The target is a VOC domain-containing protein, a member of the vicinal oxygen chelate family. Its site is an exposed β-strand edge, together with the neighboring face of the sheet and nearby loops and helices. A 92-residue minibinder pairs its second strand with that edge and rests its fourth helix against the sheet. All structures and outcomes described here are computed predictions, and none has been tested in the laboratory.

Target sequence: MSIPKLAGIDHCHLNVDDLAQAVKWYERVLGFSVVEALAFWNEDGKGPLTLEDANATTRLALFTAQGRSKGIAFLATGEQFIAWLEHFEHLNIKTVLADHGVTFSIYFKDNSGNSHEITSHDYTQIKTVYPQVLLGSNTAKKS

Starting binder sequence: GPTMLEILLNADDFDEDEVKAELAKDPDIVEEFARQISDAPDDLSPSTQGKKDRLVLVAIDVFEFFMEKGVNFTDPDGPLFFVGGRVYWNVR

This is the structural model for those sequences.
């Protein structure tokens, strides 16, 4: 007898301060968009407003409620991870880049104080190139 | 005397909000704490490693708090450097 399989994570719940402002932040910063087919769930303001990433691999169900999650860790390839570092710099989003010795992570917060993370397991690829990405920023030591 | 990290890792448990409040008193406090984390042995027991992992997240929250207030972590002998709105931290 074997334990049944799951097909993956469909969505995560996330509490935000204001739905409209959160939608703008997630669209601008993480490339999420409202799932229009599910938007009717929020018509009375009590149901979730569902967002989906550009590749339709992750959904967020947003609520206006108290409590903040300790974070969602999004997965990235090494190449994607480097692109996310550059993207956050371009948008002037404050981050912590952490070298965990076997993975790299980018830690950041959304506009409601929810903590998030982008993690990559392609450690050697990132370790090799991250210094060039960091040195390409002329604002580091001057600001 | 023992470091703040040593005290916390040896405690039965700790309240993350209380640790955050202590680290948030002064940017020098959280930067020193980050150094202690970076210098910690890499052979901790699973239980102790779990506590260290929780404390890493607390410290990141405090770095973000100070960065929002305009603090730059530029101590050349410290575990962090500030680059283009990012903080690099070698946690290992």
């Amino acid at each position: 007898m074997s334990i049944p399989k799951l097909a993956g994570i469909d969505h995560c719940h996330l509490n935000v301060d204001d739905l409209a402002q959160a939608v703008k932040w997630y669209e601008r910063v993480l490339g999420f968009s409202v799932v229009e087919a599910l938007a009717f769930w929020n018509e009375d303001g009590k149901g979730p407003l569902t967002l989906e990433d550009a590749n339709a691999t992750t959904r967020l169900a947003l609520f206006t409620a108290q409590g903040r999650s300790k974070g969602i860790a999004f997965l990235a390839t090494g190449e994607q991870f480097i692109a996310w570092l550059e993207h956050f710099e371009h948008l002037n989003i404050k981050t912590v880049l952490a070298d965990h010795g076997v993975t790299f992570s980018i830690y950041f917060k959304d506009n409601s104080g929810n903590s998030h993370e982008i993690t990559s397991h392609d450690y050697t690829q990132i370790k090799t190139v991250y210094p060039q990405v960091l040195l390409g920023s002329n604002t580091a030591k001057k600001s | 005397g023992p470091t703040m990290l040593e005290i916390l890792l040896n405690a039965d448990d700790f309240d993350e909000d209380e640790v955050k409040a202590e680290l948030a008193k002064d940017p020098d406090i959280v930067e020193e704490f980050a150094r202690q984390i970076s210098d910690a042995p890499d052979d901790l027991s699973p239980s102790t490693q779990g506590k260290k992992d929780r404390l890493v997240l607390v410290a990141i929250d405090v770095f973000e708090f100070f960065m929002e207030k305009g603090v730059n972590f530029t101590d050349p002998d410290g575990p962090l450097f500030f680059v283009g709105g990012r903080v690099y931290w070698n946690v290992r």

In the starting model, binder G85, V87, W89 and V91 form backbone hydrogen bonds along target T95, L97 and D99. On helix 4, binder L57 and I60 lie against target Y107, while binder D61 and E64 form salt bridges with target K109. Each step mutates the working design, meaning the best binder so far, and is compared with it.

## Step 1: M67F

M67F is predicted to be deleterious. Binder M67, on helix 4, only grazes target K94, T95 and V96, and with phenylalanine there the binder can no longer be placed reliably. A rigid ring may fit poorly where a flexible chain sat, but there is no dependable pose to confirm this. M67 stays.

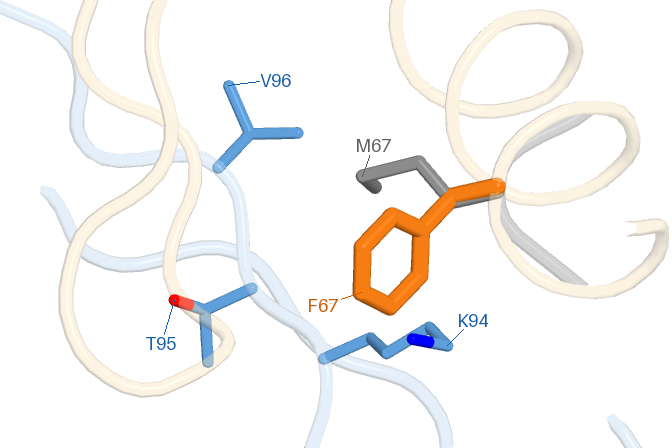
M67F beside target K94, T95 and V96, with the variant laid onto the earlier pose, the old side chain in gray, the new one in orange and target residues in blue. Here and below, any dashes link polar atoms that lie close in one sampled model; only those that persist from model to model count as bonds in the text.

## Step 2: E64L

With E64L, the modelled interaction gets much stronger. The glutamate on helix 4 touched only target K109. Leucine gives up the salt bridge but nestles among target T95, V96, Y107, F108 and K109, and binder E68 now leans on target K94.

This patch is largely nonpolar, including the hydrocarbon stem of the lysine, so covering it with leucine is probably worth more than the charge pair. E64L enters the working design.

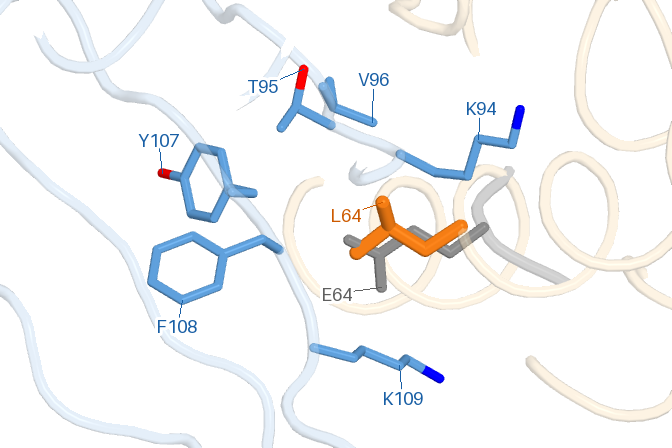
E64L with target K94, T95, V96, Y107, F108 and K109.

## Step 3: G85N+R86T

G85N+R86T is expected to help. In the loop before strand 2, binder G85 offered only a backbone hydrogen bond to target T95. Asparagine keeps it, packs and hydrogen-bonds with target N92 and K94, and bonds through its backbone to target E89. On strand 2, binder R86 lay against target L85, T95 and L97, hydrogen-bonding to T95 and the L85 backbone. Threonine bonds to target E89 and T95 and touches L97 and L134.

Short polar side chains seem to suit this polar corner, and threonine generally favors strands, but the contributions cannot be separated. Both mutations are carried forward.

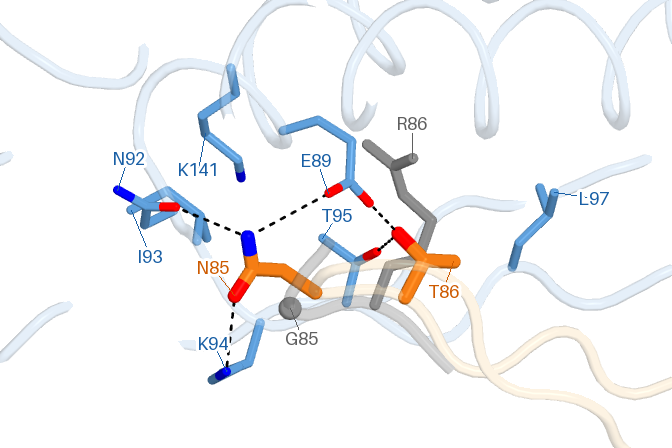
G85N+R86T with target E89, N92, I93, K94, T95, L97 and K141.

## Step 4: I60L

The calculation disfavors I60L. Either side chain at this helix 4 position rests on target V96 and Y107. With leucine, however, binder L57 loses contact with target Y107, while binder W89 and V91 gain contacts with target V96 and H100, respectively. The altered branching may shift how the helix sits on the sheet. I60 is retained.

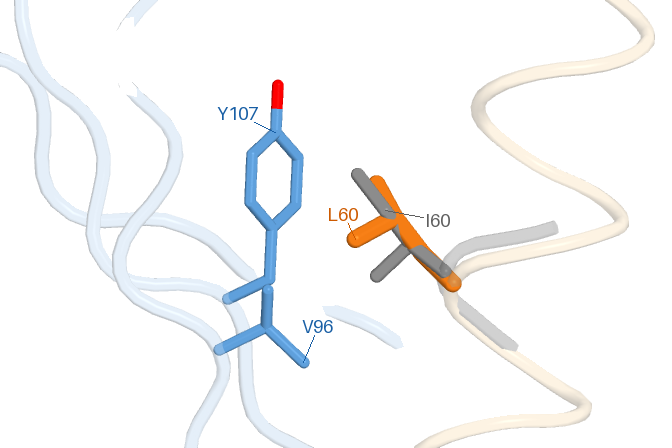
I60L next to target V96 and Y107.

## Step 5: V91N

V91N is predicted to be neutral. In the binder's C-terminal loop, asparagine preserves valine's backbone bond to target D99 and adds a hydrogen bond to target H100. Elsewhere, binder N90 meets target D99 and binder E68 leaves target K94. A new hydrogen bond often just replaces one with water, which may be the case here. The working design keeps V91.

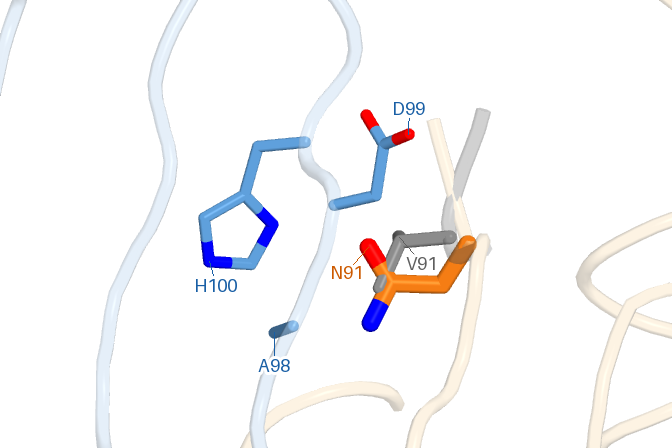
V91N with target A98, D99 and H100.

## Step 6: D61V+E68F

D61V+E68F is expected to hurt badly. On helix 4, binder D61 lay against target K109 and hydrogen-bonded to target S115, while binder E68 rested on target K94. The variant has no trustworthy pose, so its contacts cannot be read. Removing acidic groups near lysines could spoil the charge match, but either mutation might be responsible. Neither is kept.

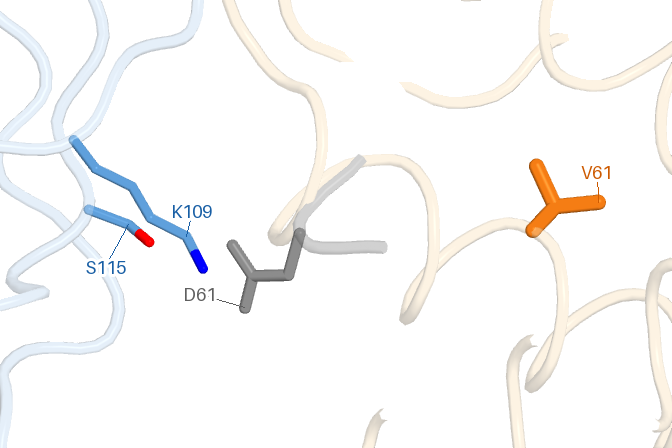
D61V near target K109 and S115, with the variant superimposed on the earlier pose.

## Step 7: W89A

The modelled interaction becomes far weaker with W89A. On binder strand 2, alanine makes the same backbone bonds to target L97 and D99 as tryptophan, so the contacts do not explain the loss. The large ring may support the binder's own structure, and alanine is also a poorer strand former. W89 remains.

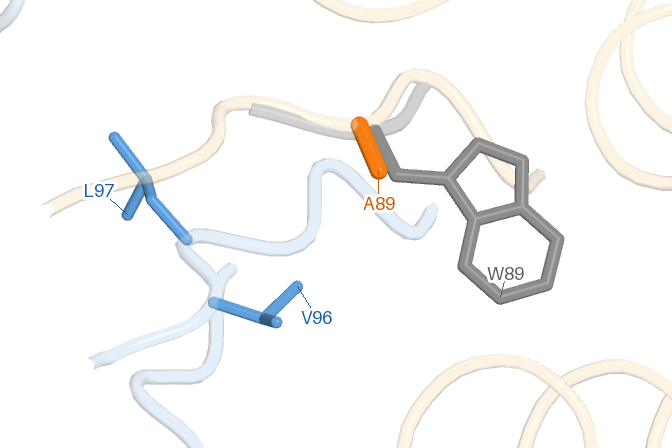
W89A alongside target V96 and L97.

## Step 8: E16S

E16S leaves the modelled interaction about the same. Binder E16, on helix 2, forms a salt bridge with target K70, whereas serine makes no lasting contact. The bridge appears to contribute little, as is common for charge pairs open to water. The working design is unchanged.

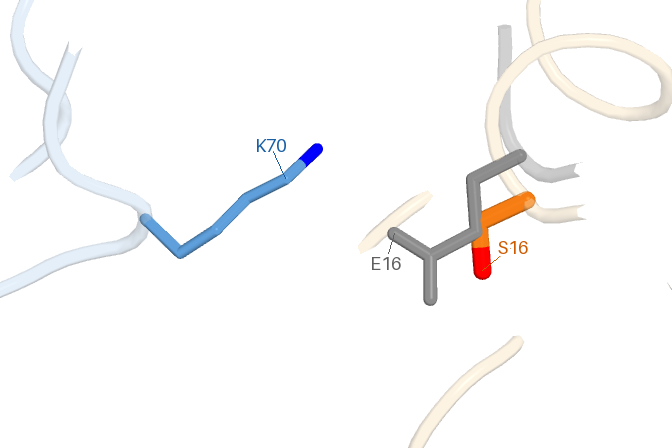
E16S and target K70.

## Step 9: F63I

F63I is predicted to be beneficial. The phenylalanine on helix 4 only brushed target V96, but isoleucine packs against it, and binder N90 gains contact with target D99. The smaller, branched side chain probably fits the valine more closely than the flat ring does, a reminder that shape can matter more than size. F63I joins the working design.

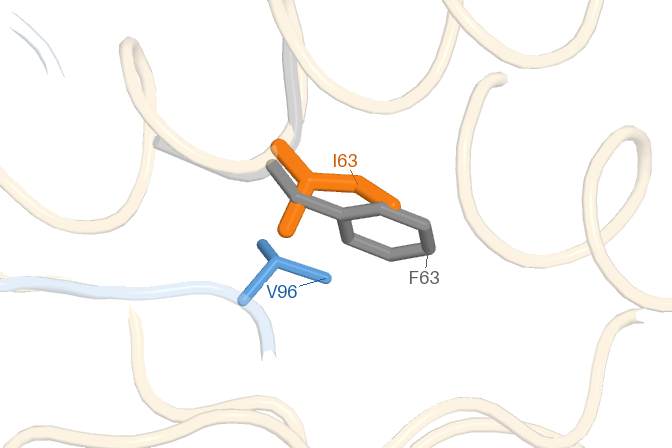
F63I beside target V96.

## Step 10: V91F

V91F weakens the modelled interaction. Binder V91 bonds through its backbone to target D99 and, in the current working design, touches target H100. Phenylalanine does both and also reaches target A98, so the contacts alone do not account for the result. A bulky ring may be awkward to accommodate just past the end of the strand. The mutation is dropped.

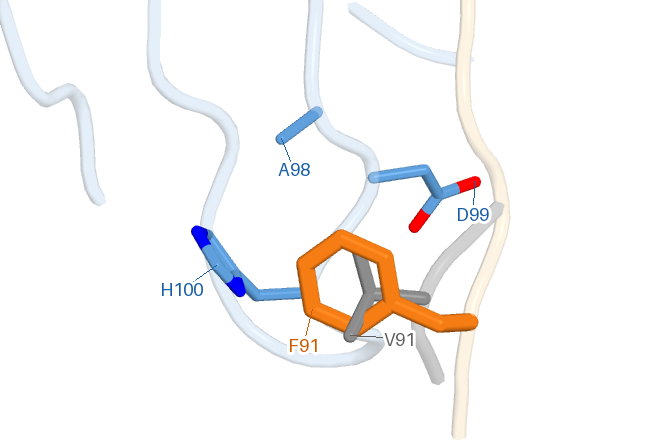
V91F with target A98, D99 and H100.

## Step 11: F82D+W89R

F82D+W89R is strongly disfavored by the calculation. Binder position 82, on strand 1, has no persistent target contact before or after. At binder position 89, arginine loses the backbone pairing with target L97 and D99, and the binder adopts a different pose.

Given step 7, losing the tryptophan is a plausible cause, although a new charge at position 82 could also disturb the binder's strands. Both mutations are set aside.

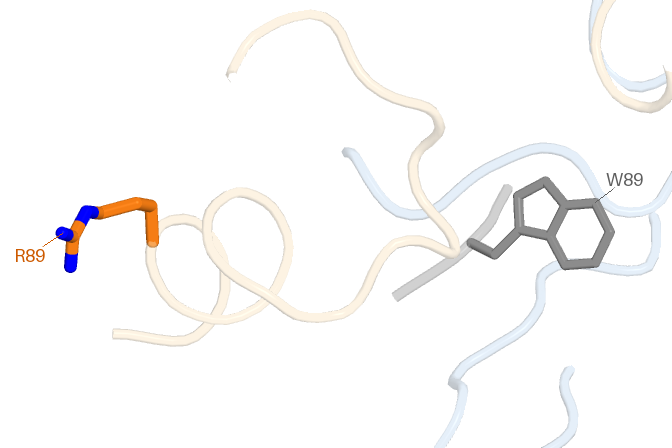
W89R, with the earlier binder laid onto the variant's pose and no target residue near enough to draw.

## Step 12: M67L

M67L is expected to make little difference. Binder M67 now lies against target K94 and T95, while leucine touches only K94. Together with step 1, this suggests that the position accepts an aliphatic chain more readily than a ring, though the two mutations are made in different working designs. Methionine stays.

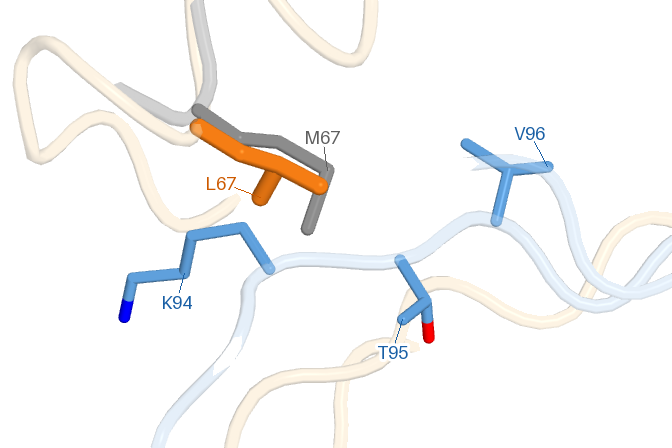
M67L near target K94, T95 and V96.

## Step 13: F81I

The calculation is indifferent to F81I. Binder F81, on strand 1, touched target L134 in the starting model, but by now it has no stable target contact, and neither does isoleucine. Exchanging hydrophobic residues away from the contact surface apparently costs little here. F81 is retained.

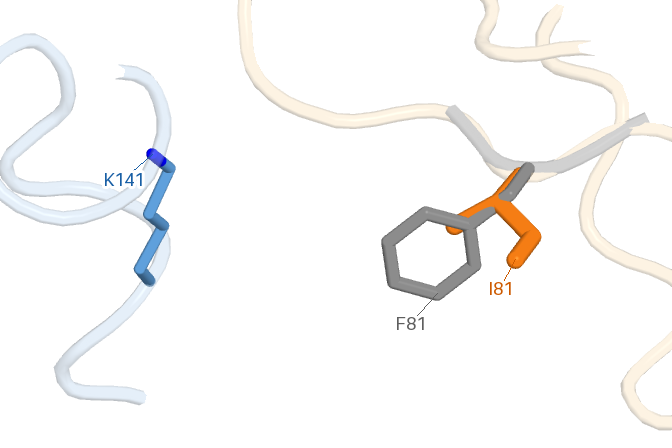
F81I and target K141.

## Step 14: F82A+V83S

F82A+V83S is predicted to be neutral. On binder strand 1, neither F82 nor A82 engages the target. Binder V83 rests on target L134 and N138, whereas serine hydrogen-bonds to the L134 backbone and uses its own backbone to bond to N138. Polar contacts may compensate for the lost packing. The ring at position 82 also looks dispensable, at least in this pairing. Neither mutation is adopted.

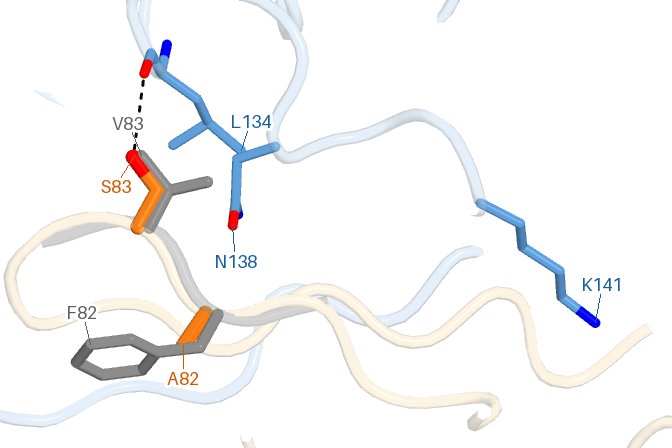
F82A+V83S with target L134, N138 and K141.

## Step 15: E16K

With E16K, the modelled interaction is essentially unchanged. The salt bridge to target K70 disappears and the new lysine finds no regular partner, while binder Y88 gains a hydrogen bond to target Y130. Since both removing and reversing the charge are tolerated, position 16 probably carries little of the interface. E16 stays.

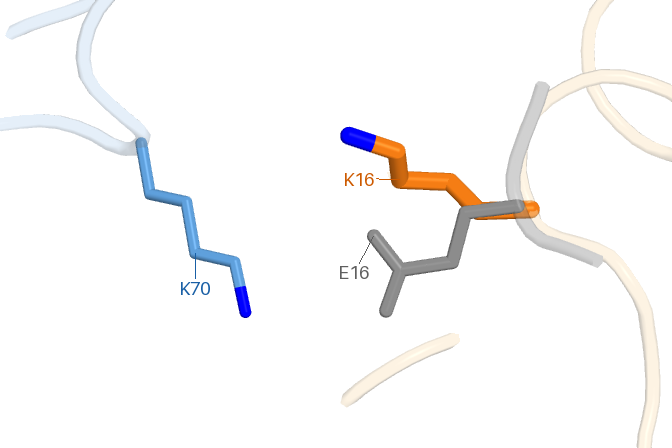
E16K and target K70.

## Step 16: V91Y

V91Y is expected to hurt. Like valine, tyrosine touches target H100, but it loses the backbone bond to target D99. Binder Y88 again gains a hydrogen bond to target Y130. Phenylalanine kept the backbone bond and was also disfavored, while asparagine was neutral, so aromatic bulk is the likelier common problem. V91 is kept.

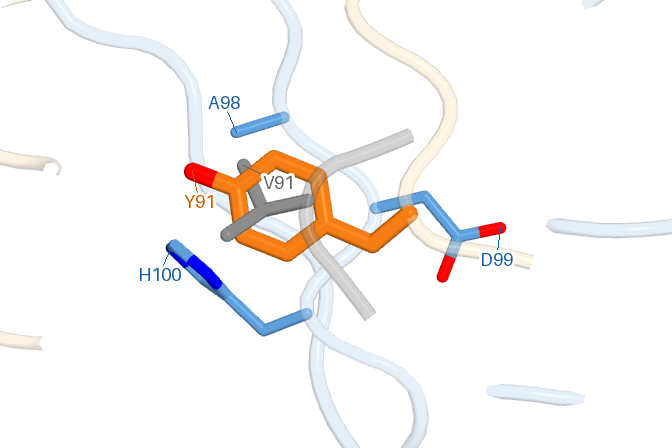
V91Y with target A98, D99 and H100.

## The resulting design

The best design overall is the one from step 9, carrying F63I+E64L+G85N+R86T. Its predicted interaction is much stronger than that of the starting binder, and its interface is modelled with confidence.

Final binder sequence: GPTMLEILLNADDFDEDEVKAELAKDPDIVEEFARQISDAPDDLSPSTQGKKDRLVLVAIDVILFFMEKGVNFTDPDGPLFFVGNTVYWNVR

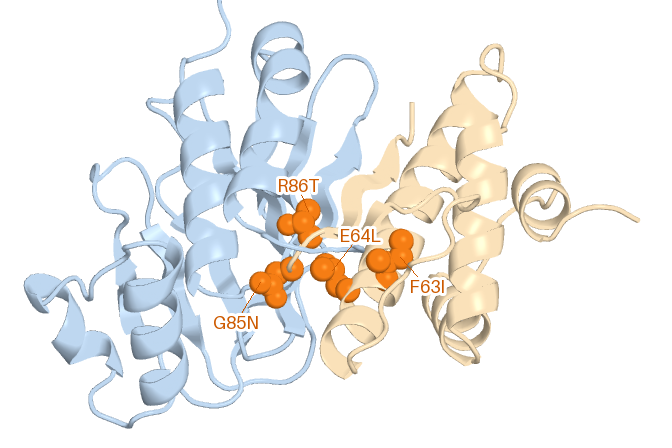
The whole final complex, with the target in pale blue, the binder in pale orange and the side chains that differ from the start as orange spheres.

## What this target wants from a binder

The predictions favor a helix that covers the patch around target V96 and Y107 with aliphatic side chains. Leucine at binder position 64 gives the largest predicted gain, supported by L57 and isoleucines at 60 and 63. At the margins of the patch, the favored design keeps acidic D61 and E68 near target K109 and K94, with methionine or leucine acceptable at binder position 67.

They also favor a strand paired with the target backbone from T95 to D99. Binder N85 and T86, assessed only together, supply short polar side chains at one end. Binder V87 and W89 hold the pairing, with tryptophan much preferred to alanine, and Y88 lies against target L97, D99 and Y130. Binder position 91 does best with a compact residue such as valine or asparagine. Positions 16 and 81 to 83 are more permissive.

The calculations argue against phenylalanine at binder position 67, aromatic rings at 91, leucine at 60, replacing W89, and making 61 and 68 hydrophobic together.